A nanobody against a DUF3127 domain-containing protein

The surface we are looking at is built mostly of beta strands, with loops at its edges, and it mixes exposed aromatic rings with charged side chains. It belongs to a DUF3127 domain-containing protein from a Flavobacteriales bacterium, and our sequence may be just one domain of that protein. The binder covering it is a nanobody of 126 residues.

The target: MEISGKITKIFDLKAFDSGFQLREFVVTTNEQYPQPLSMRFVNERCNILESFSEGDDVTAYCDIRGREYNGRYFVNLQAWKMEKLSQEQPTDDLLADEIPPQSNDVLLEESQEEDDLPF

The starting nanobody: EVQLVESGGGLVQPGGSLRLSCAASGRTSSILVMAWFRQAPGQEREFVAGIFWSDGGTLYADSVRGRFTNSRDNSKNTLYLQMNSLRAEDTAVYYCAALIFLDYYTPESPKAYDYWGQGTLVTVSS

A model of the two together, with the target as the first chain:
Amino acid sequence: MEISGKITKIFDLKAFDSGFQLREFVVTTNEQYPQPLSMRFVNERCNILESFSEGDDVTAYCDIRGREYNGRYFVNLQAWKMEKLSQEQPTDDLLADEIPPQSNDVLLEESQEEDDLPF
Amino acid sequence: EVQLVESGGGLVQPGGSLRLSCAASGRTSSILVMAWFRQAPGQEREFVAGIFWSDGGTLYADSVRGRFTNSRDNSKNTLYLQMNSLRAEDTAVYYCAALIFLDYYTPESPKAYDYWGQGTLVTVSS
Repeated sequence: MEISGKITKIFDLKAFDSGFQLREFVVTTNEQYPQPLSMRFVNERCNILESFSEGDDVTAYCDIRGREYNGRYFVNLQAWKMEKLSQEQPTDDLLADEIPPQSNDVLLEESQEEDDLPF
Repeated sequence: EVQLVESGGGLVQPGGSLRLSCAASGRTSSILVMAWFRQAPGQEREFVAGIFWSDGGTLYADSVRGRFTNSRDNSKNTLYLQMNSLRAEDTAVYYCAALIFLDYYTPESPKAYDYWGQGTLVTVSS
């Protein structure tokens, strides 16, 4: 299953005595009613989150896992892959001598430079 | 993260009663199950009682069923264990634990629990 949205939280790694590890994060969907979905990587896949930050727009690839216990049902989203969205914007060479781009796709100095680098 | 603080342990005579408390703080909205475990000297931690945080449903080990009552405070993140008809075999350090994810282990397994308190000693002796 693919879930796209913004990472709104990354939690600390949890390591268990058995050597099992997990790391929880939240992807909030870009819907009319945004859905904050708790997900986790397990074991060696926990390191995938080292390349991501809160605020990143991503697609998470998850398995939907269900558990029944004592007549109660629990659903977990177990991620196995994640990709950044919109990371493929070309670097701006528009400050070079080629073309000062006009308004909608080339004025990168406008808001992106005000705080920090994109990503 | 979740912090757990137990209280209410002490010395009590056989047949007596104690009430343990566990105050939870921090990321408590993510808790699915809270439970009591106990550990006697030279023994592994054993499940005593659990409560599903969403609806208050309870689970008990066979050794305490009918004698212990697990409950929670609706307005606060506090778990209680009312222990009645105490026996010498109930002597142990009692731990509060919180489970955030229910997936690989059952709630009766200590391996299922992400967060643990420091423990409170209960001694049942004449």

Residues are numbered sequentially along each chain, with no antibody scheme. At the outset, the nanobody's CDR1 reaches target F11 and E24, CDR2 lies against target Y69, R72 and F74, and CDR3 stretches from target F16 and F20 across to Y69. However believable they look, all the structures and binding effects here are computed, and none is measured. Every mutation is in the nanobody, and each mutant is built from the best design so far and compared with it.

Mutant 1. We begin in CDR2 with F52W. The phenylalanine rests against target Y69, R72 and F74. The mutant ranks lower, so we keep the starting design. No reliable pose emerges, and we can only suspect that the larger indole is too bulky for this spot.

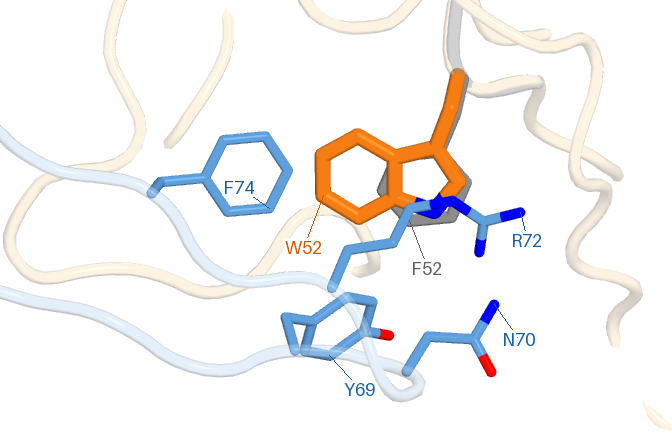
F52W laid onto the earlier pose beside target Y69, N70, R72 and F74, with the old side chain gray, the new one orange and the target's residues blue. Only one of the repeated predictions is pictured each time, with dashes for its possible hydrogen bonds; the text counts only contacts that most of the models share.

Mutant 2. Y104G removes a CDR3 side chain that leans on target F20 and hydrogen-bonds to Q78. This is predicted to weaken binding, and the tyrosine stays. The complex cannot be modelled with confidence. Glycine leaves nothing to cover F20 and may also loosen the loop.

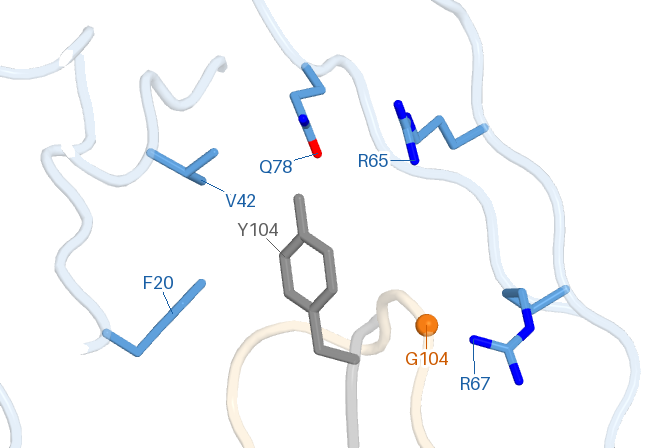
Y104G, shown with target F20, V42, R65, R67 and Q78.

Mutant 3. Next door, Y105G removes a tyrosine that hydrogen-bonds to target S18. The mutant ranks higher and becomes the best design so far. The backbones of G105 and binder L102 now both hydrogen-bond to target R67, and L102 also lies against that arginine. Some contacts go, including the L102 bond to target N76 and the salt bridge from binder D103 to target R65. Glycine probably lets the loop settle around R67.

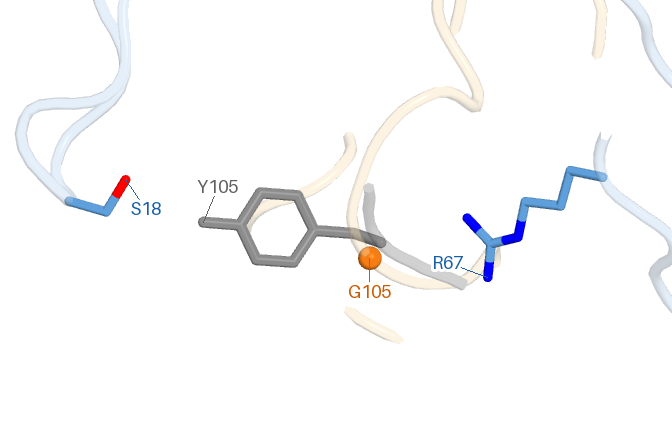
Y105G, shown with target S18 and R67.

Mutant 4. In CDR1, L32A shortens a leucine that only grazes target F74. Predicted binding weakens, and we keep the leucine. There is no trustworthy pose, and so light a contact hardly explains the result. Perhaps the leucine supports the neighboring loops.

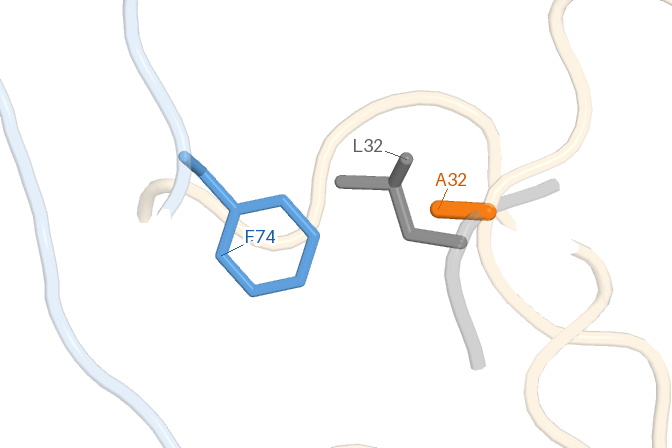
L32A, shown with target F74.

Mutant 5. Here R27K comes together with F52L. The arginine lies on target F11 and forms a salt bridge with E24, while the phenylalanine meets target Y69, R72 and F74. The pair ranks far lower and is dropped, with no dependable pose to inspect. Lysine keeps the charge but lacks arginine's flat guanidinium group, and leucine lacks the ring. Either loss could be responsible.

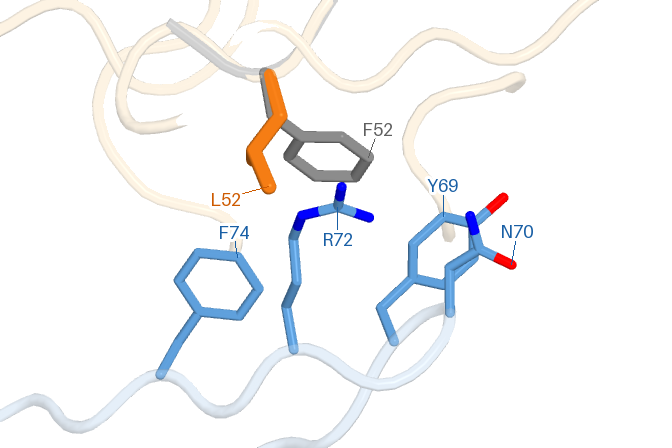
F52L laid onto the earlier pose, with target Y69, N70, R72 and F74.

Mutant 6. Now we combine G57D, at a CDR2 glycine that brushes target R72, with T106P, at a CDR3 threonine resting on target Y69. Together they are predicted to weaken binding, and neither is kept. The pose is again uncertain. Both mutations restrict the backbone, which may matter, but we cannot separate their effects.

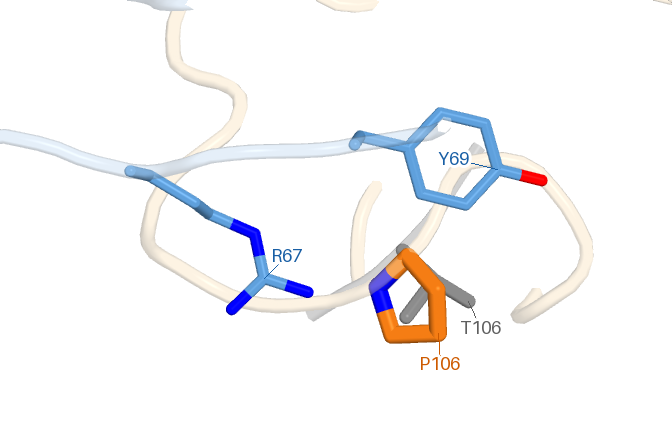
T106P, shown with target R67 and Y69.

Mutant 7. D114L changes a CDR3 aspartate that sits against target K14 and F16. It is predicted to strengthen binding greatly, and we carry it forward. Leucine touches the same residues, binder D103 gains contact with target F20, and binder E1 no longer sits near the like charge of target D12. A nearby lysine might seem to call for an acid, but its hydrocarbon stem and the ring of F16 apparently make a better home for a nonpolar side chain.

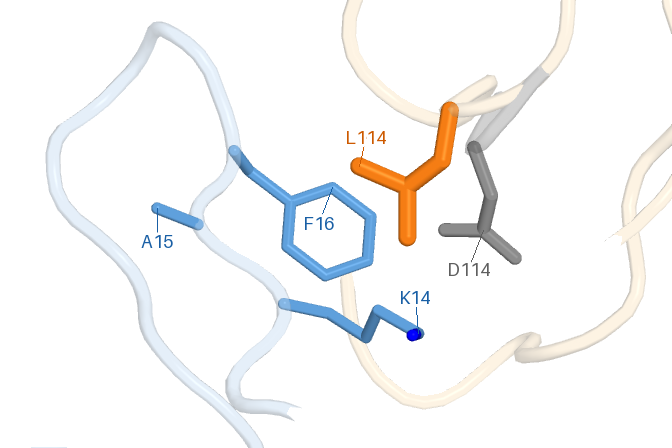
D114L, shown with target K14, A15 and F16.

Mutant 8. D103H replaces a CDR3 aspartate that now touches target F20, L22 and R40 and forms a salt bridge with R40. This one ranks lower, so the aspartate remains. Histidine keeps F20 and reaches F119 at the target's C terminus, but gives up L22 and R40. The backbone bond from binder L102 to target R67 also disappears. Losing the charge partner for R40 is a likely cause.

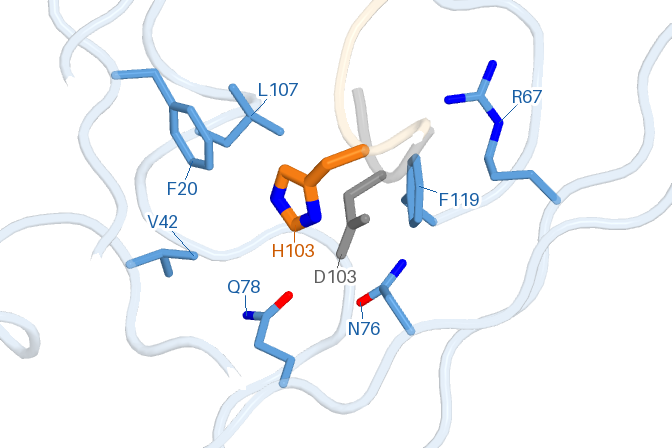
D103H, with the old binder laid onto the new pose, near target F20, R67, N76 and F119, among others.

Mutant 9. With F101I we change a CDR3 ring that lies across target L22, E24 and R40. The predicted weakening of binding is large, and the mutation is set aside. Isoleucine touches F16, L22 and R40 but misses E24, and binder D103 loses its packing against target F20 and R40. A branched aliphatic group seems a poor substitute for a broad, flat ring here.

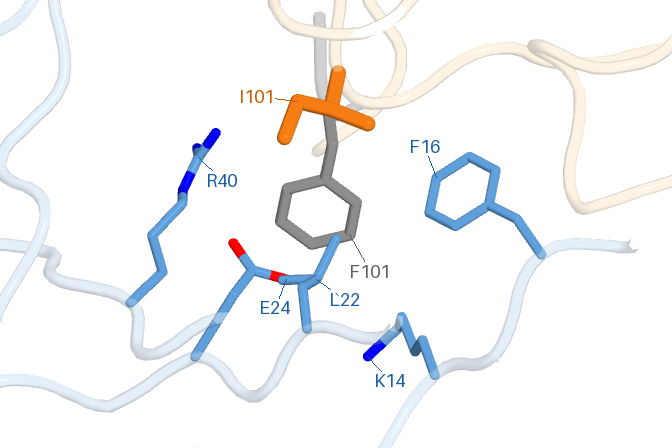
F101I, shown with target K14, F16, L22, E24 and R40.

Mutant 10. L114M revisits the leucine on target K14 and F16. Methionine ranks lower, and leucine stays. The same target residues are contacted, although binder D103 leaves target F20 and binder E1 is back near target D12. The local contacts say little about why, but the more compact, less flexible leucine may fit better.

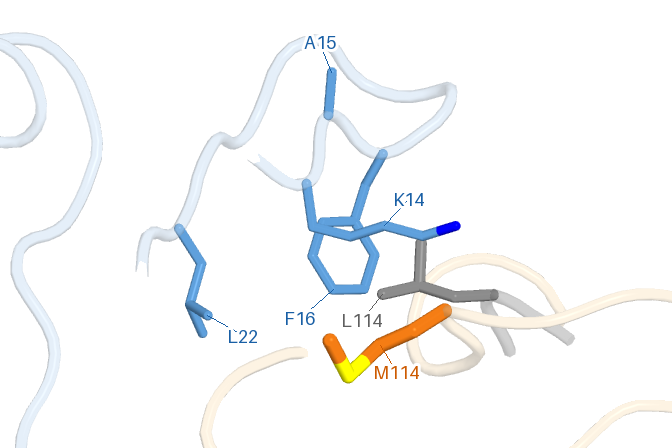
L114M, shown with target K14, A15, F16 and L22.

Mutant 11. G105S adds a small side chain where the backbone hydrogen-bonds to target R67. Binding is predicted to weaken, so we hold on to glycine. Serine preserves that bond, but binder L102 loses its own bond to R67. Binder D103 stops packing on target F20 and R40 and regains its salt bridge to R65. Since both tyrosine and serine trail glycine, the loop probably prefers having no side chain here.

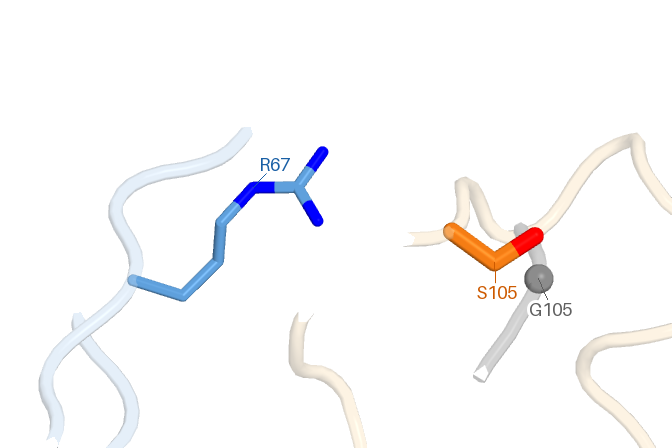
G105S, shown with target R67.

Mutant 12. G57E puts an acid at the CDR2 glycine that just skims target R72. The result ranks lower and is not kept. The glutamate does lie against R72 and form a salt bridge, but binder F52 loses target F74, and binder D103 packs less well on target R40. An exposed ion pair may be worth less than the packing it disturbs.

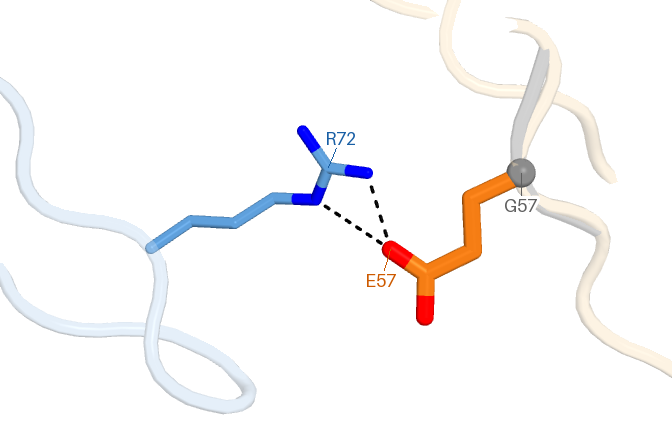
G57E beside target R72, with the old binder laid onto the new pose.

Mutant 13. F101L returns to the ring on target L22, E24 and R40. It ranks much lower, and phenylalanine stays. The pose shifts, leaving leucine against R40 and N76, while binder D103 trades its salt bridge with target R40 for one with R65. As with isoleucine, we can infer that a ring here helps hold CDR3 in position.

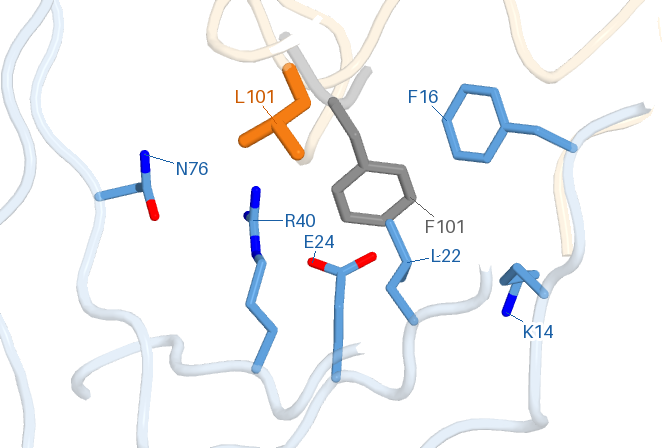
F101L, shown with target K14, F16, L22, E24, R40 and N76.

Mutant 14. D55G removes the CDR2 aspartate that forms a salt bridge with target R72. This is predicted to weaken binding sharply, so we retain the aspartate. Glycine hardly reaches the arginine. A new backbone hydrogen bond from binder S54 to R72 apparently cannot replace the ion pair, and binder D103 also loses packing on target F20 and R40.

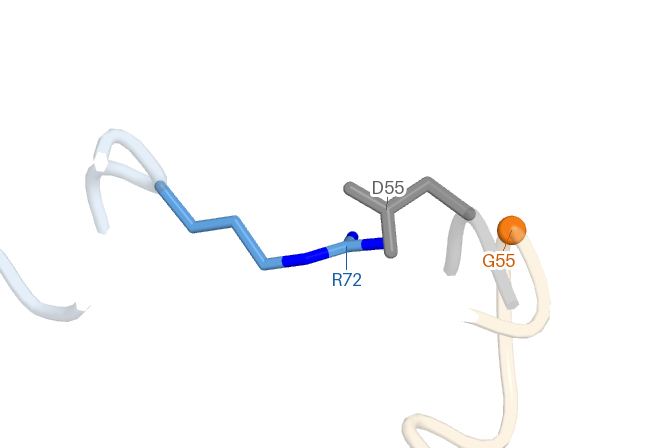
D55G, shown with target R72.

Mutant 15. Y104V changes a tyrosine that by now touches target F16, S18 and F20 and hydrogen-bonds to S18. The mutant ranks higher and takes over as the best design so far. Valine keeps only the F20 contact, so the contacts alone do not explain the gain. Recalling the glycine result, we might infer that F20 needs some nonpolar cover, which a compact side chain supplies more comfortably.

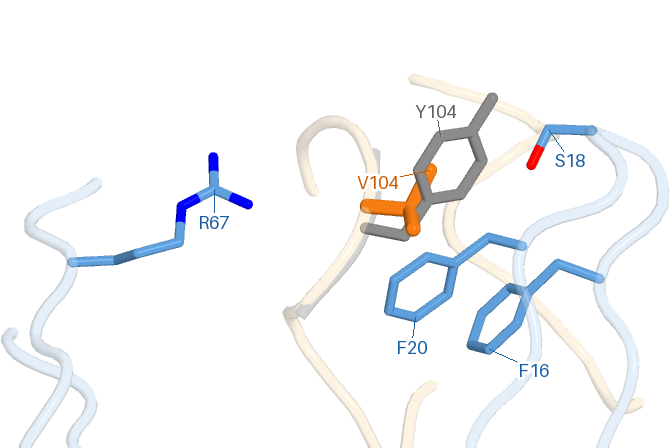
Y104V, shown with target F16, S18, F20 and R67.

Mutant 16. L59R and L114N arrive together. The CDR2 leucine lightly touches target Y69 and N70, and the CDR3 leucine lies on target K14 and F16. The combination ranks far lower, and both leucines stay. Arginine settles against Y69 and N70, while asparagine keeps F16 and leaves K14 to binder Y115. A polar residue at 114 would plausibly hurt, given the earlier comparison with aspartate, but we cannot clear L59R of blame.

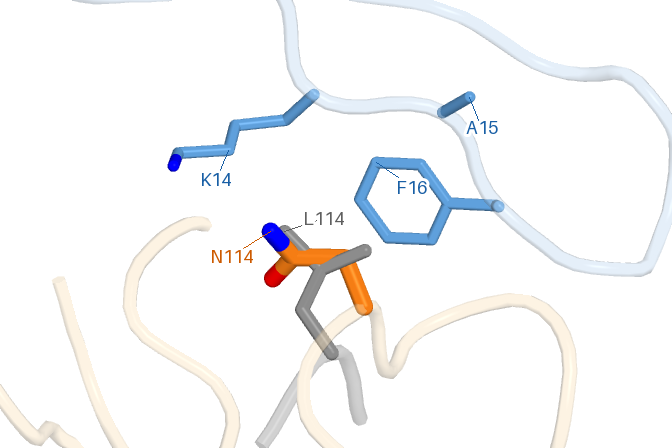
L114N, shown with target K14, A15 and F16.

Mutant 17. F101Y is paired with K111L, both in CDR3. The phenylalanine currently touches target F16, L22, E24 and R40, and the lysine only just meets target F16. The pair is predicted to strengthen binding, and both are carried forward. Tyrosine lies against K14, F16, L22 and E24 and hydrogen-bonds to E24, while L111 rests on target D17. Keeping the ring and adding a partner for E24 makes chemical sense, although either mutation could account for the gain.

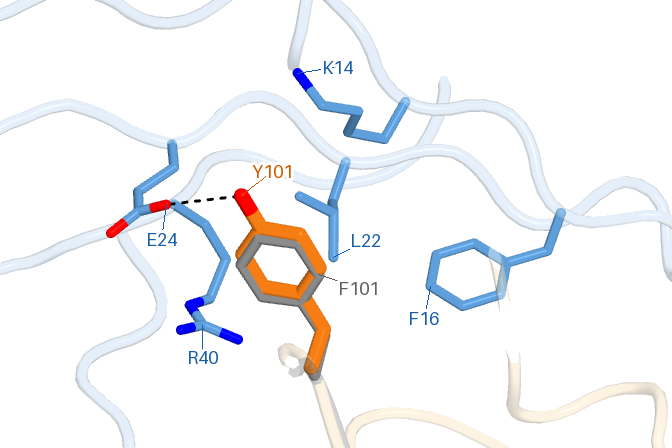
F101Y, shown with target K14, F16, L22, E24 and R40.

Mutant 18. V104I adds a carbon to the valine, which in this design touches target F16 and F20. The ranking is essentially unchanged, and we keep valine. Isoleucine meets the same rings, suggesting that either beta-branched side chain covers them adequately.

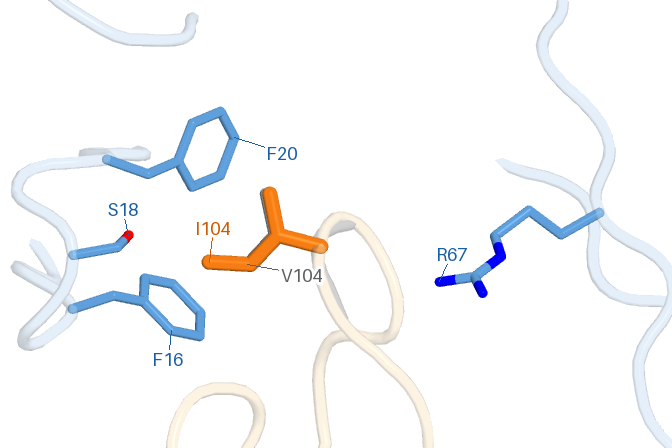
V104I, shown with target F16, S18, F20 and R67.

The best design overall is therefore mutant 17, carrying F101Y, Y104V, G105 in place of the original tyrosine, K111L and D114L, all in CDR3. It ranks far higher than the starting nanobody, and its interface is predicted with confidence.

Its sequence: EVQLVESGGGLVQPGGSLRLSCAASGRTSSILVMAWFRQAPGQEREFVAGIFWSDGGTLYADSVRGRFTNSRDNSKNTLYLQMNSLRAEDTAVYYCAALIYLDVGTPESPLAYLYWGQGTLVTVSS

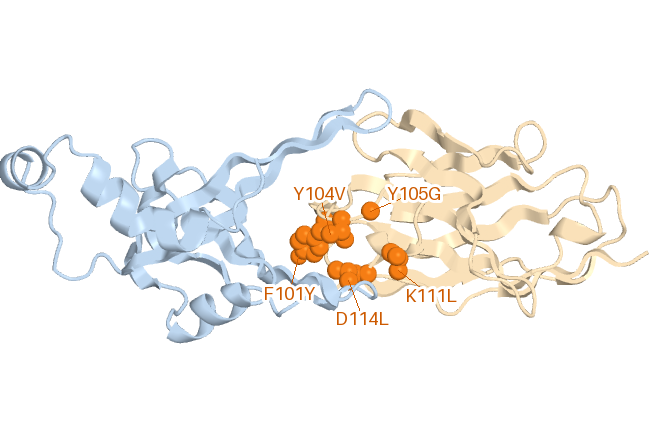
The whole final complex, with the target pale blue, the binder pale orange and the side chains that differ from the start as orange spheres.

So what does this target want from a binder? Over target K14, F16, F20 and L22, the predictions favor well-fitted nonpolar packing: leucine at binder position 114, valine or isoleucine at 104, and an aromatic ring at 101. Tyrosine at 101 can also hydrogen-bond to target E24, though it is tested only alongside L111.

Around the target's arginines, they favor aspartate at binder 103 for R40, aspartate at 55 for R72, and glycine at 105, where the backbone meets R67. They also favor keeping binder F52 and L32 by the aromatic patch of target Y69 and F74. Binder R27 bridges to target E24 in the best design, but its contribution is never isolated.

The changes to avoid, on these predictions, are aliphatic replacements at 101, aspartate or methionine at 114, glycine at 104, tryptophan at 52 and the loss of either arginine-binding aspartate. And as glutamate at 57 shows, a design can gain a salt bridge and still rank lower, so check what happens to the packing around it.